The starting design was a 78-residue minibinder with three helices, which lay across the strands and adjoining loops of its target, a WYL domain-containing protein from Oscillospiraceae.

Target sequence: MSIRAKGRRRIIVGEKTYLWYVALDADSPYRMLHILSEDKRLILSCPLRIQPAYAISKGRLFQGKATNGCWNRYVLPFAIPDEISPKFVEKLILWATLEHNASPVHSSDAPV

Starting design: HLSEEEQRAIRRIVRSLEREFAQNPDPDKNRETYDRYREIYDRYGDDLAPDLLEWVELYIEFFEAVVELDEELRREQQ

A model of the two together, with the target as the first chain:
């Protein structure tokens, strides 16, 4: 189940370039997907093994929301696959940049 | 030149930093988190196993962007 690729990958979505990383420790319960736009306006993280699924957002570009300087957690509206692929990363980027309706995760509901 | 035990200890530290971020992303700890990864790189980078070194470098890159944004936001409020 481990992905043994170069840690830093590039993907082009909507004429913008994004960098994405999957933590190399496949056995970690806190294994993370990180996404960073090349212009650093999107800063997004997604714990891969925590339920319920959420994304952690910081940066100036997320669903048209103004940044508040915090890490904000939002419910993911789709399942995280067992193996992370460029197709899933593209889906996540499109959701983060084109949707407007992400629901915040309350701190009392955050997984442990 | 690091032993397997030393490499394993560093992996546990990195995993602990991942856990802390995943469970409780705290904006007041972004600089500290960056500094922890940077310290590992500066002290042990020449001796780390290639996969662990890559892991640490990726986290430095990610948290560097985070810290840069925090500094931008702070300057805009002054």
């Amino acid at each position: 189940m481990s992905i043994r690729a170069k840690g830093r990958r590039r993907i082009i979505v909507g004429e913008k370039t994004y960098l994405w990383y999957v933590a190399l420790d496949a056995d970690s319960p806190y294994r993370m997907l990180h996404i960073l736009s090349e212009d650093k306006r999107l800063i997004l993280s997604c714990p891969l093994r925590i339920q319920p699924a959420y994304a952690i957002s910081k940066g100036r570009l997320f669903q048209g929301k103004a940044t508040n300087g915090c890490w904000n957690r939002y419910v993911l509206p789709f399942a995280i696959p067992d193996e992370i692929s460029p197709k899933f990363v593209e889906k996540l980027i499109l959701w983060a940049t084109l949707e407007h309706n992400a629901s915040p995760v309350h701190s009392s509901d955050a997984p442990v | 030149h690091l032993s397997e035990e030393e490499q394993r200890a560093i992996r546990r530290i990195v995993r602990s930093l991942e856990r802390e971020f995943a469970q409780n992303p705290d904006p007041d700890k972004n600089r500290e988190t960056y500094d922890r990864y940077r310290e590992i790189y500066d002290r042990y980078g020449d001796d780390l196993a290639p996969d662990l070194l890559e892991w640490v470098e990726l986290y430095i890159e990610f948290f560097e962007a985070v810290v840069e944004l925090d500094e931008e936001l702070r300057r805009e409020q002054q």

The structures and every change in binding described here were predicted by computation, and none was confirmed by measurement.

Binder helix 1 set Phe21 against the target's Met32, Ser45, Ile56 and Trp71. Helix 3 laid Leu58, Tyr59, Phe62, Ala65 and Val66 along a surface that included target Tyr21, His34, Leu36, Ile43 and Trp71. Around this largely nonpolar centre, acidic side chains from helix 3 formed salt bridges with target Arg8, Lys40, Lys58 and Arg60. Each trial made one or more swaps in the template, meaning the best design up to that point.

The first trial, L58E, left predicted affinity about the same. The binder's leucine had rested against target Gly7, Arg8 and Tyr21, whereas glutamate kept only Tyr21, and binder Glu54 lost its hydrogen bond to the Gly7 backbone. This edge of the interface seemed to tolerate a charge, but like every neutral swap, this one was not carried forward.

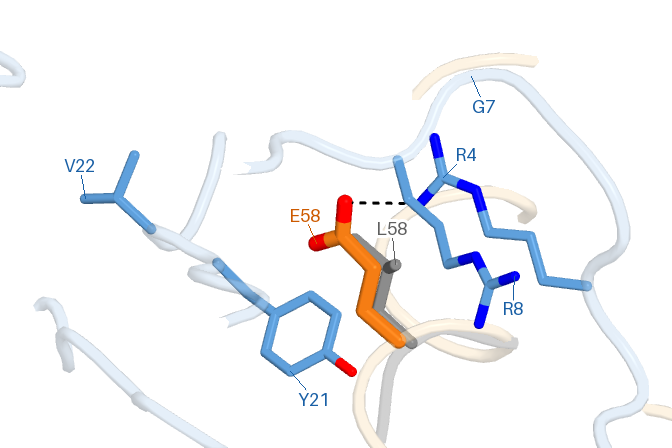
L58E beside target Gly7, Arg8 and Tyr21, with the old side chain in gray, the new one in orange and target residues in blue. The close-ups each come from a single predicted structure, whose polar contacts are dashed; the text follows the consensus of the predictions, so the two can differ.

With V66Y, the design was less likely to bind, by the model. Valine had fitted among target Ile43, Lys58 and Trp71. Tyrosine gained a hydrogen bond to target Ser45 but left Lys58, and binder Phe62 came away from Trp71. The larger ring probably disturbed more packing than its hydrogen bond could repay.

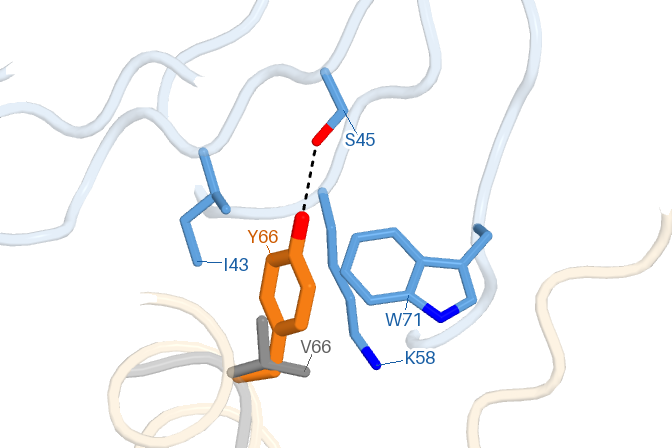
V66Y among target Ile43, Ser45, Lys58 and Trp71.

L58V/L73I/E76P made no real difference to predicted affinity. Binder Val58 still reached target Tyr21, and Ile73 took over the leucine's contact with target Thr67. Proline removed the salt bridge from position 76 to target Arg60, and the one from binder Glu72 went too, which suggested that these pairs near the helix end contributed little.

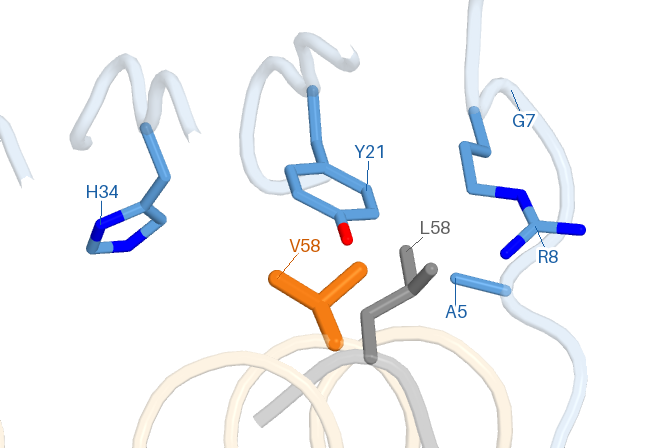
L58V with target Ala5, Gly7, Arg8 and Tyr21.

For E18N/E61V/E68Y, predicted affinity was far lower. Binder Glu18 had only grazed the target, but Glu61 and Glu68 had paired with target Arg8 and Lys40. Valine and tyrosine touched those residues without balancing their charges, and the whole binder shifted. Removing three acids from a binder facing a basic surface was a plausible cause, though no single swap could be blamed.

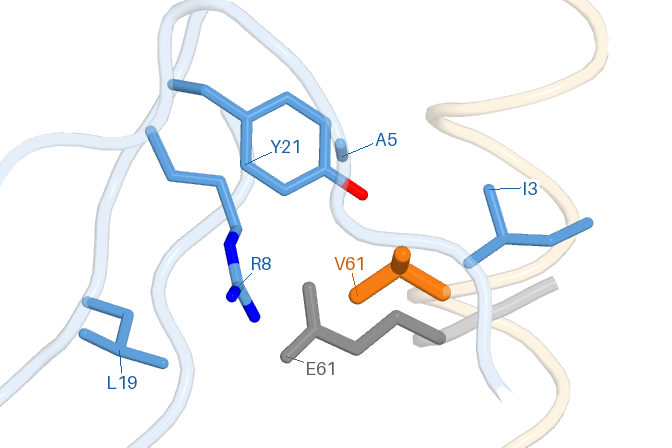
E61V near target Ala5, Arg8 and Tyr21.

Q23R/A49K/W55R lowered predicted affinity. Binder Arg23 lacked the glutamine's hydrogen bond to target Tyr30, though it gained a backbone hydrogen bond with target Arg73. Binder Arg55 added a salt bridge to target Asp25, where tryptophan had simply packed, and position 49 stayed out of contact. These exchanges did not clearly explain the loss, but three added positive charges may have suited the basic target poorly.

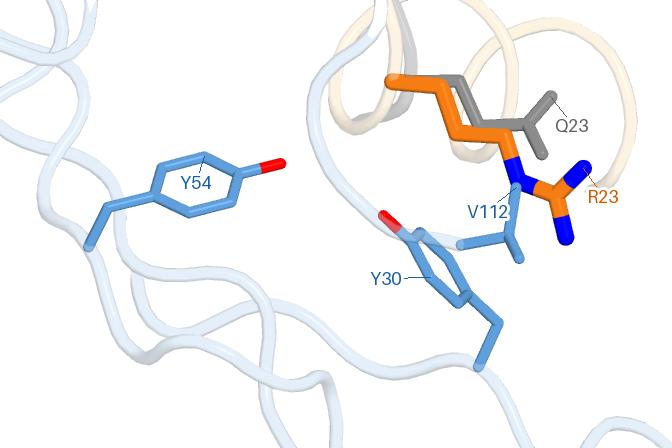
Q23R with target Tyr30, Tyr54 and Val112.

The single swap A65D made the design far less likely to bind, by the model. Alanine had tucked its methyl group against target Leu36 and Lys40, while the aspartate variant could not be placed reliably on the target at all. A carboxylate pressed against leucine would have to shed its water, a cost that the nearby lysine probably could not offset.

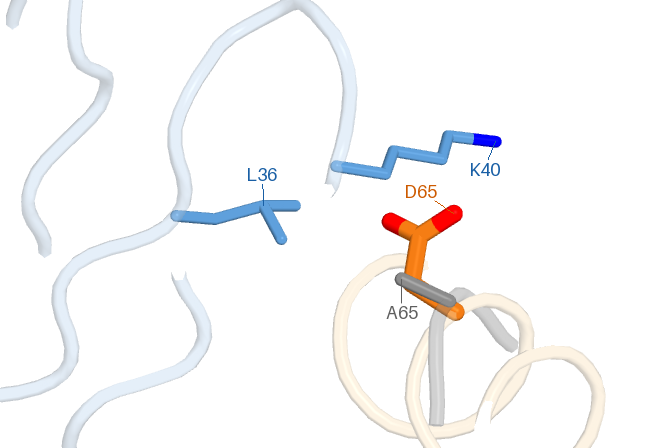
A65D laid onto the template's pose, beside target Leu36 and Lys40.

Predicted affinity was lower with F21Y/A65L/E76D. The new tyrosine hydrogen-bonded to target Ser45 but gave up the phenylalanine's contact with target Trp71, which also lost binder Asn30 and Phe62 as partners. Binder Leu65 and Asp76 kept the contacts of their predecessors. Loosening around Trp71 was a likely explanation, whether it arose from the added hydroxyl, the bulkier leucine or the combination.

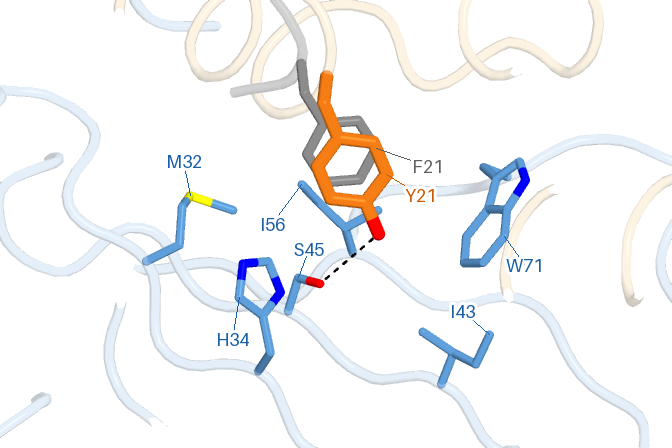
F21Y among target Met32, Ser45, Ile56 and Trp71.

After E54V, the design was about as likely to bind as the template, by the model. Glutamate had hydrogen-bonded to the backbone of target Gly7 and touched target Leu24. Valine leaned on target Lys6 instead, while binder Trp55 picked up Leu24, so the hydrogen bond appeared replaceable.

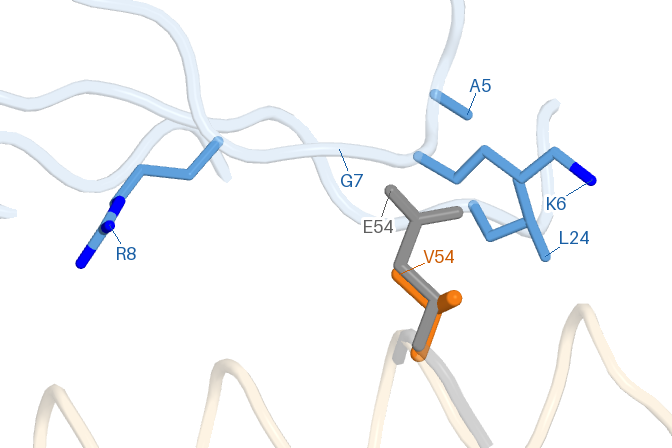
E54V beside target Lys6, Gly7 and Leu24.

The trial of F21W/N30D/L73E left predicted affinity essentially unchanged. Binder Trp21 covered the same target residues as phenylalanine, and Asp30 preserved the hydrogen bond to target Trp71. Binder Glu73 replaced packing against target Thr67 with a hydrogen bond and paired with target Lys58. Meanwhile, helix 1 traded hydrogen bonds to target Tyr30 and Tyr54 for ones to Arg73, so gains and losses may have cancelled.

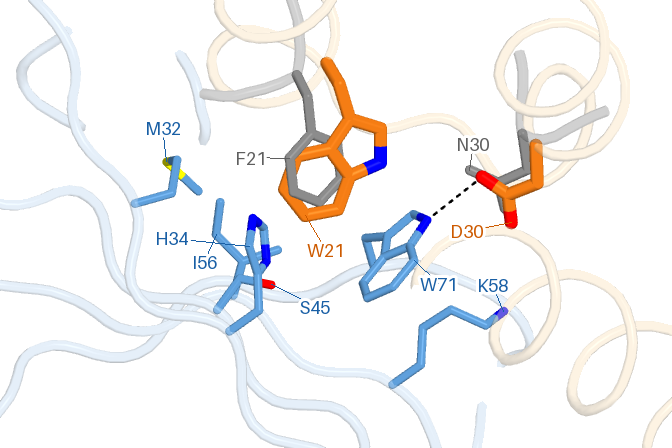
F21W and N30D with target Met32, Ile56, Lys58 and Trp71.

R19H/V66I/E68N also held predicted affinity level. Binder His19 lay against target Tyr30 as arginine had, and Ile66 retained the valine's partners, suggesting that a modest aliphatic enlargement fitted where tyrosine had not. Binder Asn68 gave up the salt bridge to target Lys40, which was apparently dispensable in this setting.

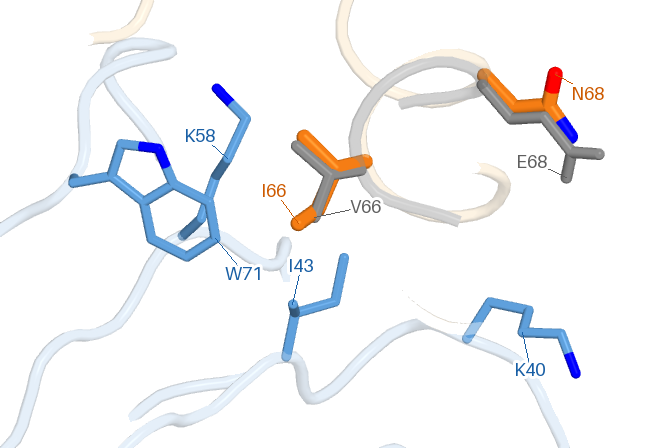
V66I and E68N with target Lys40, Ile43, Lys58 and Trp71.

By the model, N30Q/D70S/E76D was less likely to bind. Binder Gln30 hydrogen-bonded to target Lys58 instead of Trp71, Ser70 lost the aspartate's salt bridge to that lysine, and Asp76 still paired with target Arg60. Helix 1 also lost contacts with target Pro47, Tyr54 and Ile56. The altered polar bonds at binder positions 30 and 70 seemed the likelier cause, although their effects could not be separated.

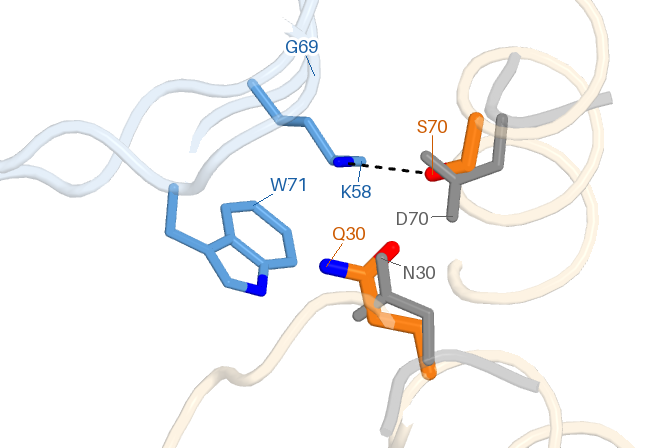
N30Q and D70S near target Lys58, Gly69 and Trp71.

Y59L raised predicted affinity. Leucine sat against target His34 as tyrosine had, so the gains appeared elsewhere: binder Glu18 formed a hydrogen bond to His34, Phe62 reached target Leu44, and Gln23 made a backbone hydrogen bond with target Arg73. The smaller side chain may have let its neighbours settle closer to the target. This variant became the template.

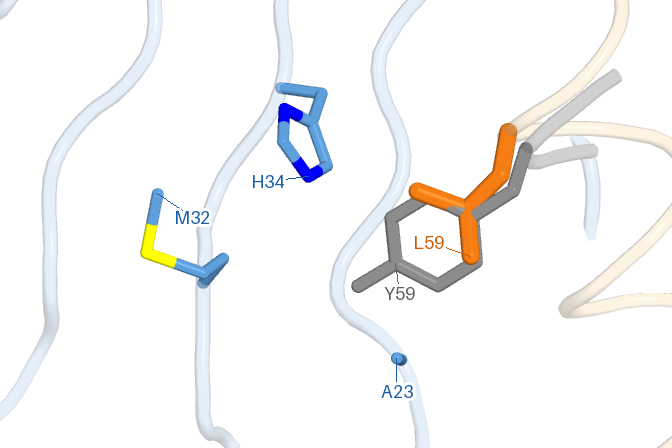
Y59L beside target Ala23, Met32 and His34.

On that template, F21W/P27N/F63W made the design more likely to bind, by the model. Binder Trp21 held the patch formed by target Met32, Ser45, Ile56 and Trp71, while Trp63 pressed against Trp71, which phenylalanine had only brushed. Binder Asn27 kept the proline's contact with target Cys70 and added hydrogen bonds to target Lys58 and the Gly69 backbone. Fuller packing and a better-anchored loop probably both helped, but the credit belonged to the set. All three swaps joined Y59L in the template.

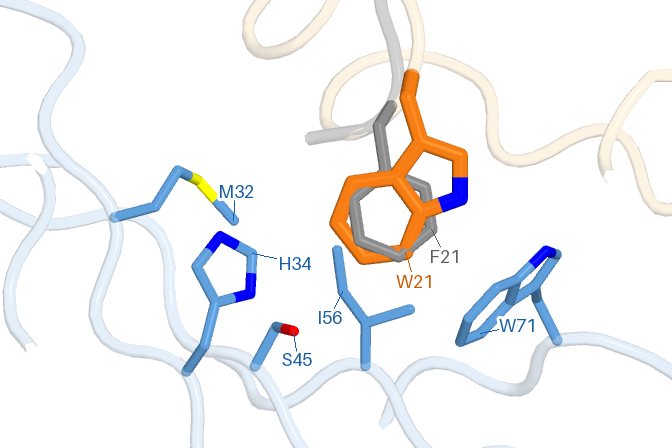
F21W among target Met32, His34, Ser45, Ile56 and Trp71.

D51N/A65E/E76G gave a lower predicted affinity than the new template. Binder Asn51 drew back from target Leu24, and Gly76 lost the salt bridge to target Arg60. Binder Glu65 paired with target Lys40 but still lay against nonpolar Leu36. As with A65D, a charge there may have been costly, although glycine could also have weakened the helix end.

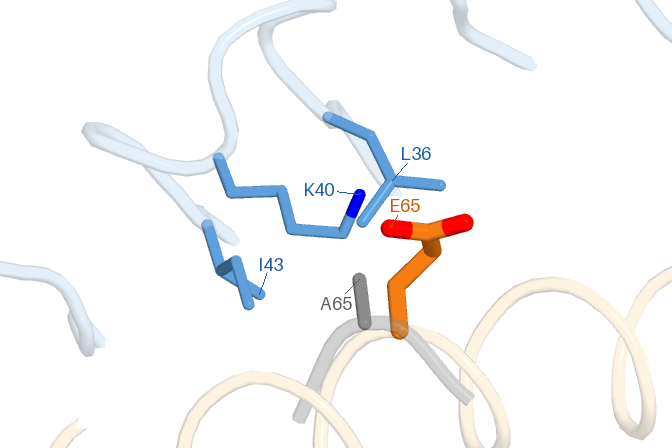
A65E beside target Leu36, Lys40 and Ile43.

Predicted affinity hardly moved with D26S. Both aspartate and serine at this binder loop position merely skimmed target Trp71, which probably left the side chain little to contribute. A few contacts changed elsewhere without evident effect.

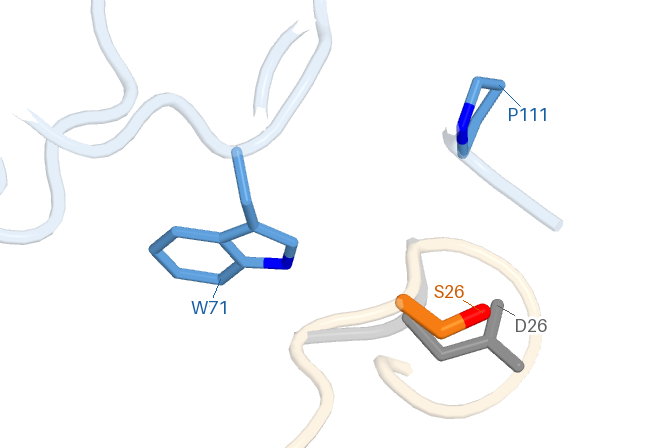
D26S near target Trp71 and Pro111.

R19Q/D26S/W55R was neither more nor less likely to bind, by the model. Binder Gln19 stayed on target Tyr30, and Ser26 remained peripheral. Tryptophan at binder position 55 had spanned target Ala23, Leu24 and Asp25, while arginine retained only Ala23. The broad ring therefore seemed optional on this template.

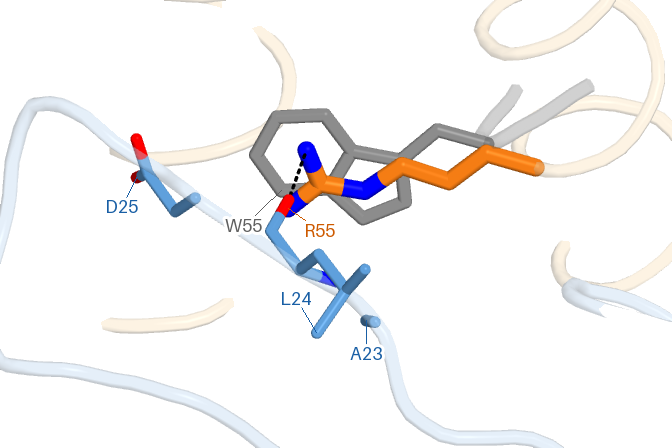
W55R with target Ala23, Leu24 and Asp25.

With E18D, predicted affinity stayed close to the template's. The shorter acid preserved both the packing against target Met32 and the hydrogen bond to target His34, so either chain length appeared able to deliver the carboxylate.

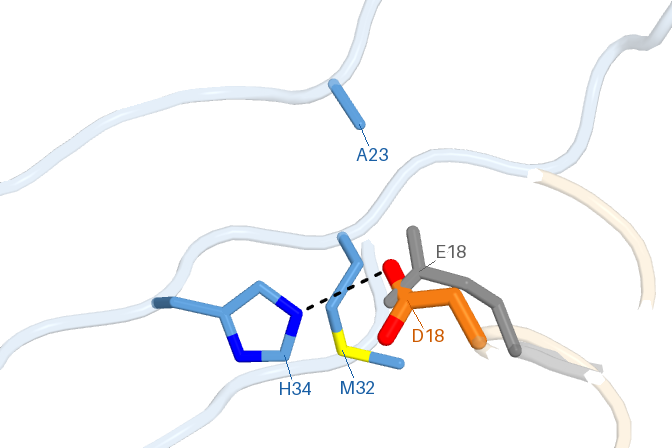
E18D beside target Ala23, Met32 and His34.

R15L likewise left the design about as likely to bind, by the model. Arginine had formed a salt bridge with target Asp25 and touched Ser28, whereas leucine scarcely reached the target. Water competes well for charges at an interface rim, which may explain why this pair was not missed.

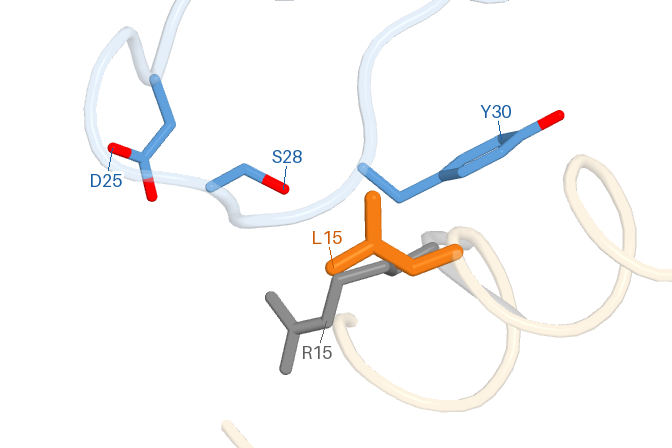
R15L near target Asp25, Ser28 and Tyr30.

N30G/D70F/L73F sent predicted affinity far lower. Glycine removed binder Asn30's hydrogen bond and packing with target Trp71, and Phe70 replaced the salt bridge to target Lys58 with nonpolar contact to Lys58 and Trp71. Binder Phe73 lay against target Arg60 and Gly69, which leucine had hardly reached. The added packing apparently could not make up for the lost polar bonds, and glycine may also have destabilised helix 2.

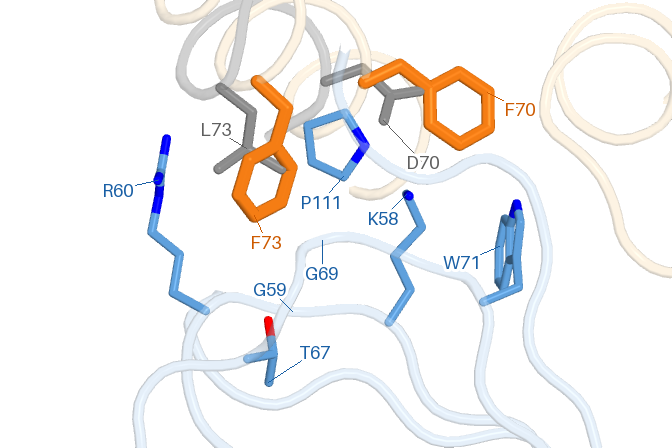
L73F and D70F with target Lys58, Arg60, Gly69 and Trp71.

The best design overall carried F21W/P27N/Y59L/F63W. Its predicted affinity was far higher than that of the starting design, and its interface was modelled with confidence.

Final design: HLSEEEQRAIRRIVRSLEREWAQNPDNDKNRETYDRYREIYDRYGDDLAPDLLEWVELLIEFWEAVVELDEELRREQQ

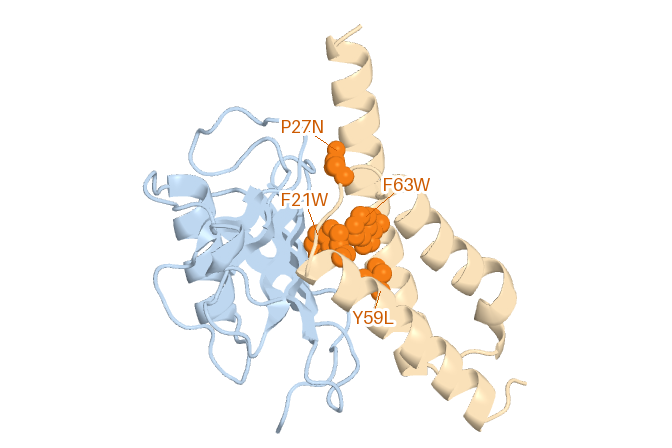
The whole final complex, with the target in pale blue, the binder in pale orange and the side chains that differ from the start as orange spheres.

Taken together, the predictions favored a binder that enclosed target Trp71 and covered the neighbouring strands with well-fitted nonpolar side chains. On the binder, that meant aromatic rings at positions 21, 62 and 63, leucine in preference to tyrosine at 59, a small alanine at 65, and valine or isoleucine at 66. Tryptophans at 21 and 63 were favored as part of a set with Asn27, and Phe62 was central but never varied.

Around that core, the predictions favored polar binder residues with specific partners: an acid at 18 for target His34, asparagine at 27 for target Lys58 and Gly69, asparagine or aspartate at 30 for target Trp71, and acids at 61 and 70 for target Arg8 and Lys58. Much of this was inferred from combined swaps. Binder positions 15, 19, 26, 54 and 58 were more forgiving, as were 55, 68, 73 and 76 in some combinations.

The changes to avoid, by the model, were charge and possibly bulk at binder position 65, tyrosine at 66 and perhaps at 21, the joint loss of the polar bonds at 30 and 70, and several simultaneous swaps toward positive charge. A new hydrogen bond or salt bridge did not raise predicted affinity when it came with a poorer fit around target Trp71 or Leu36.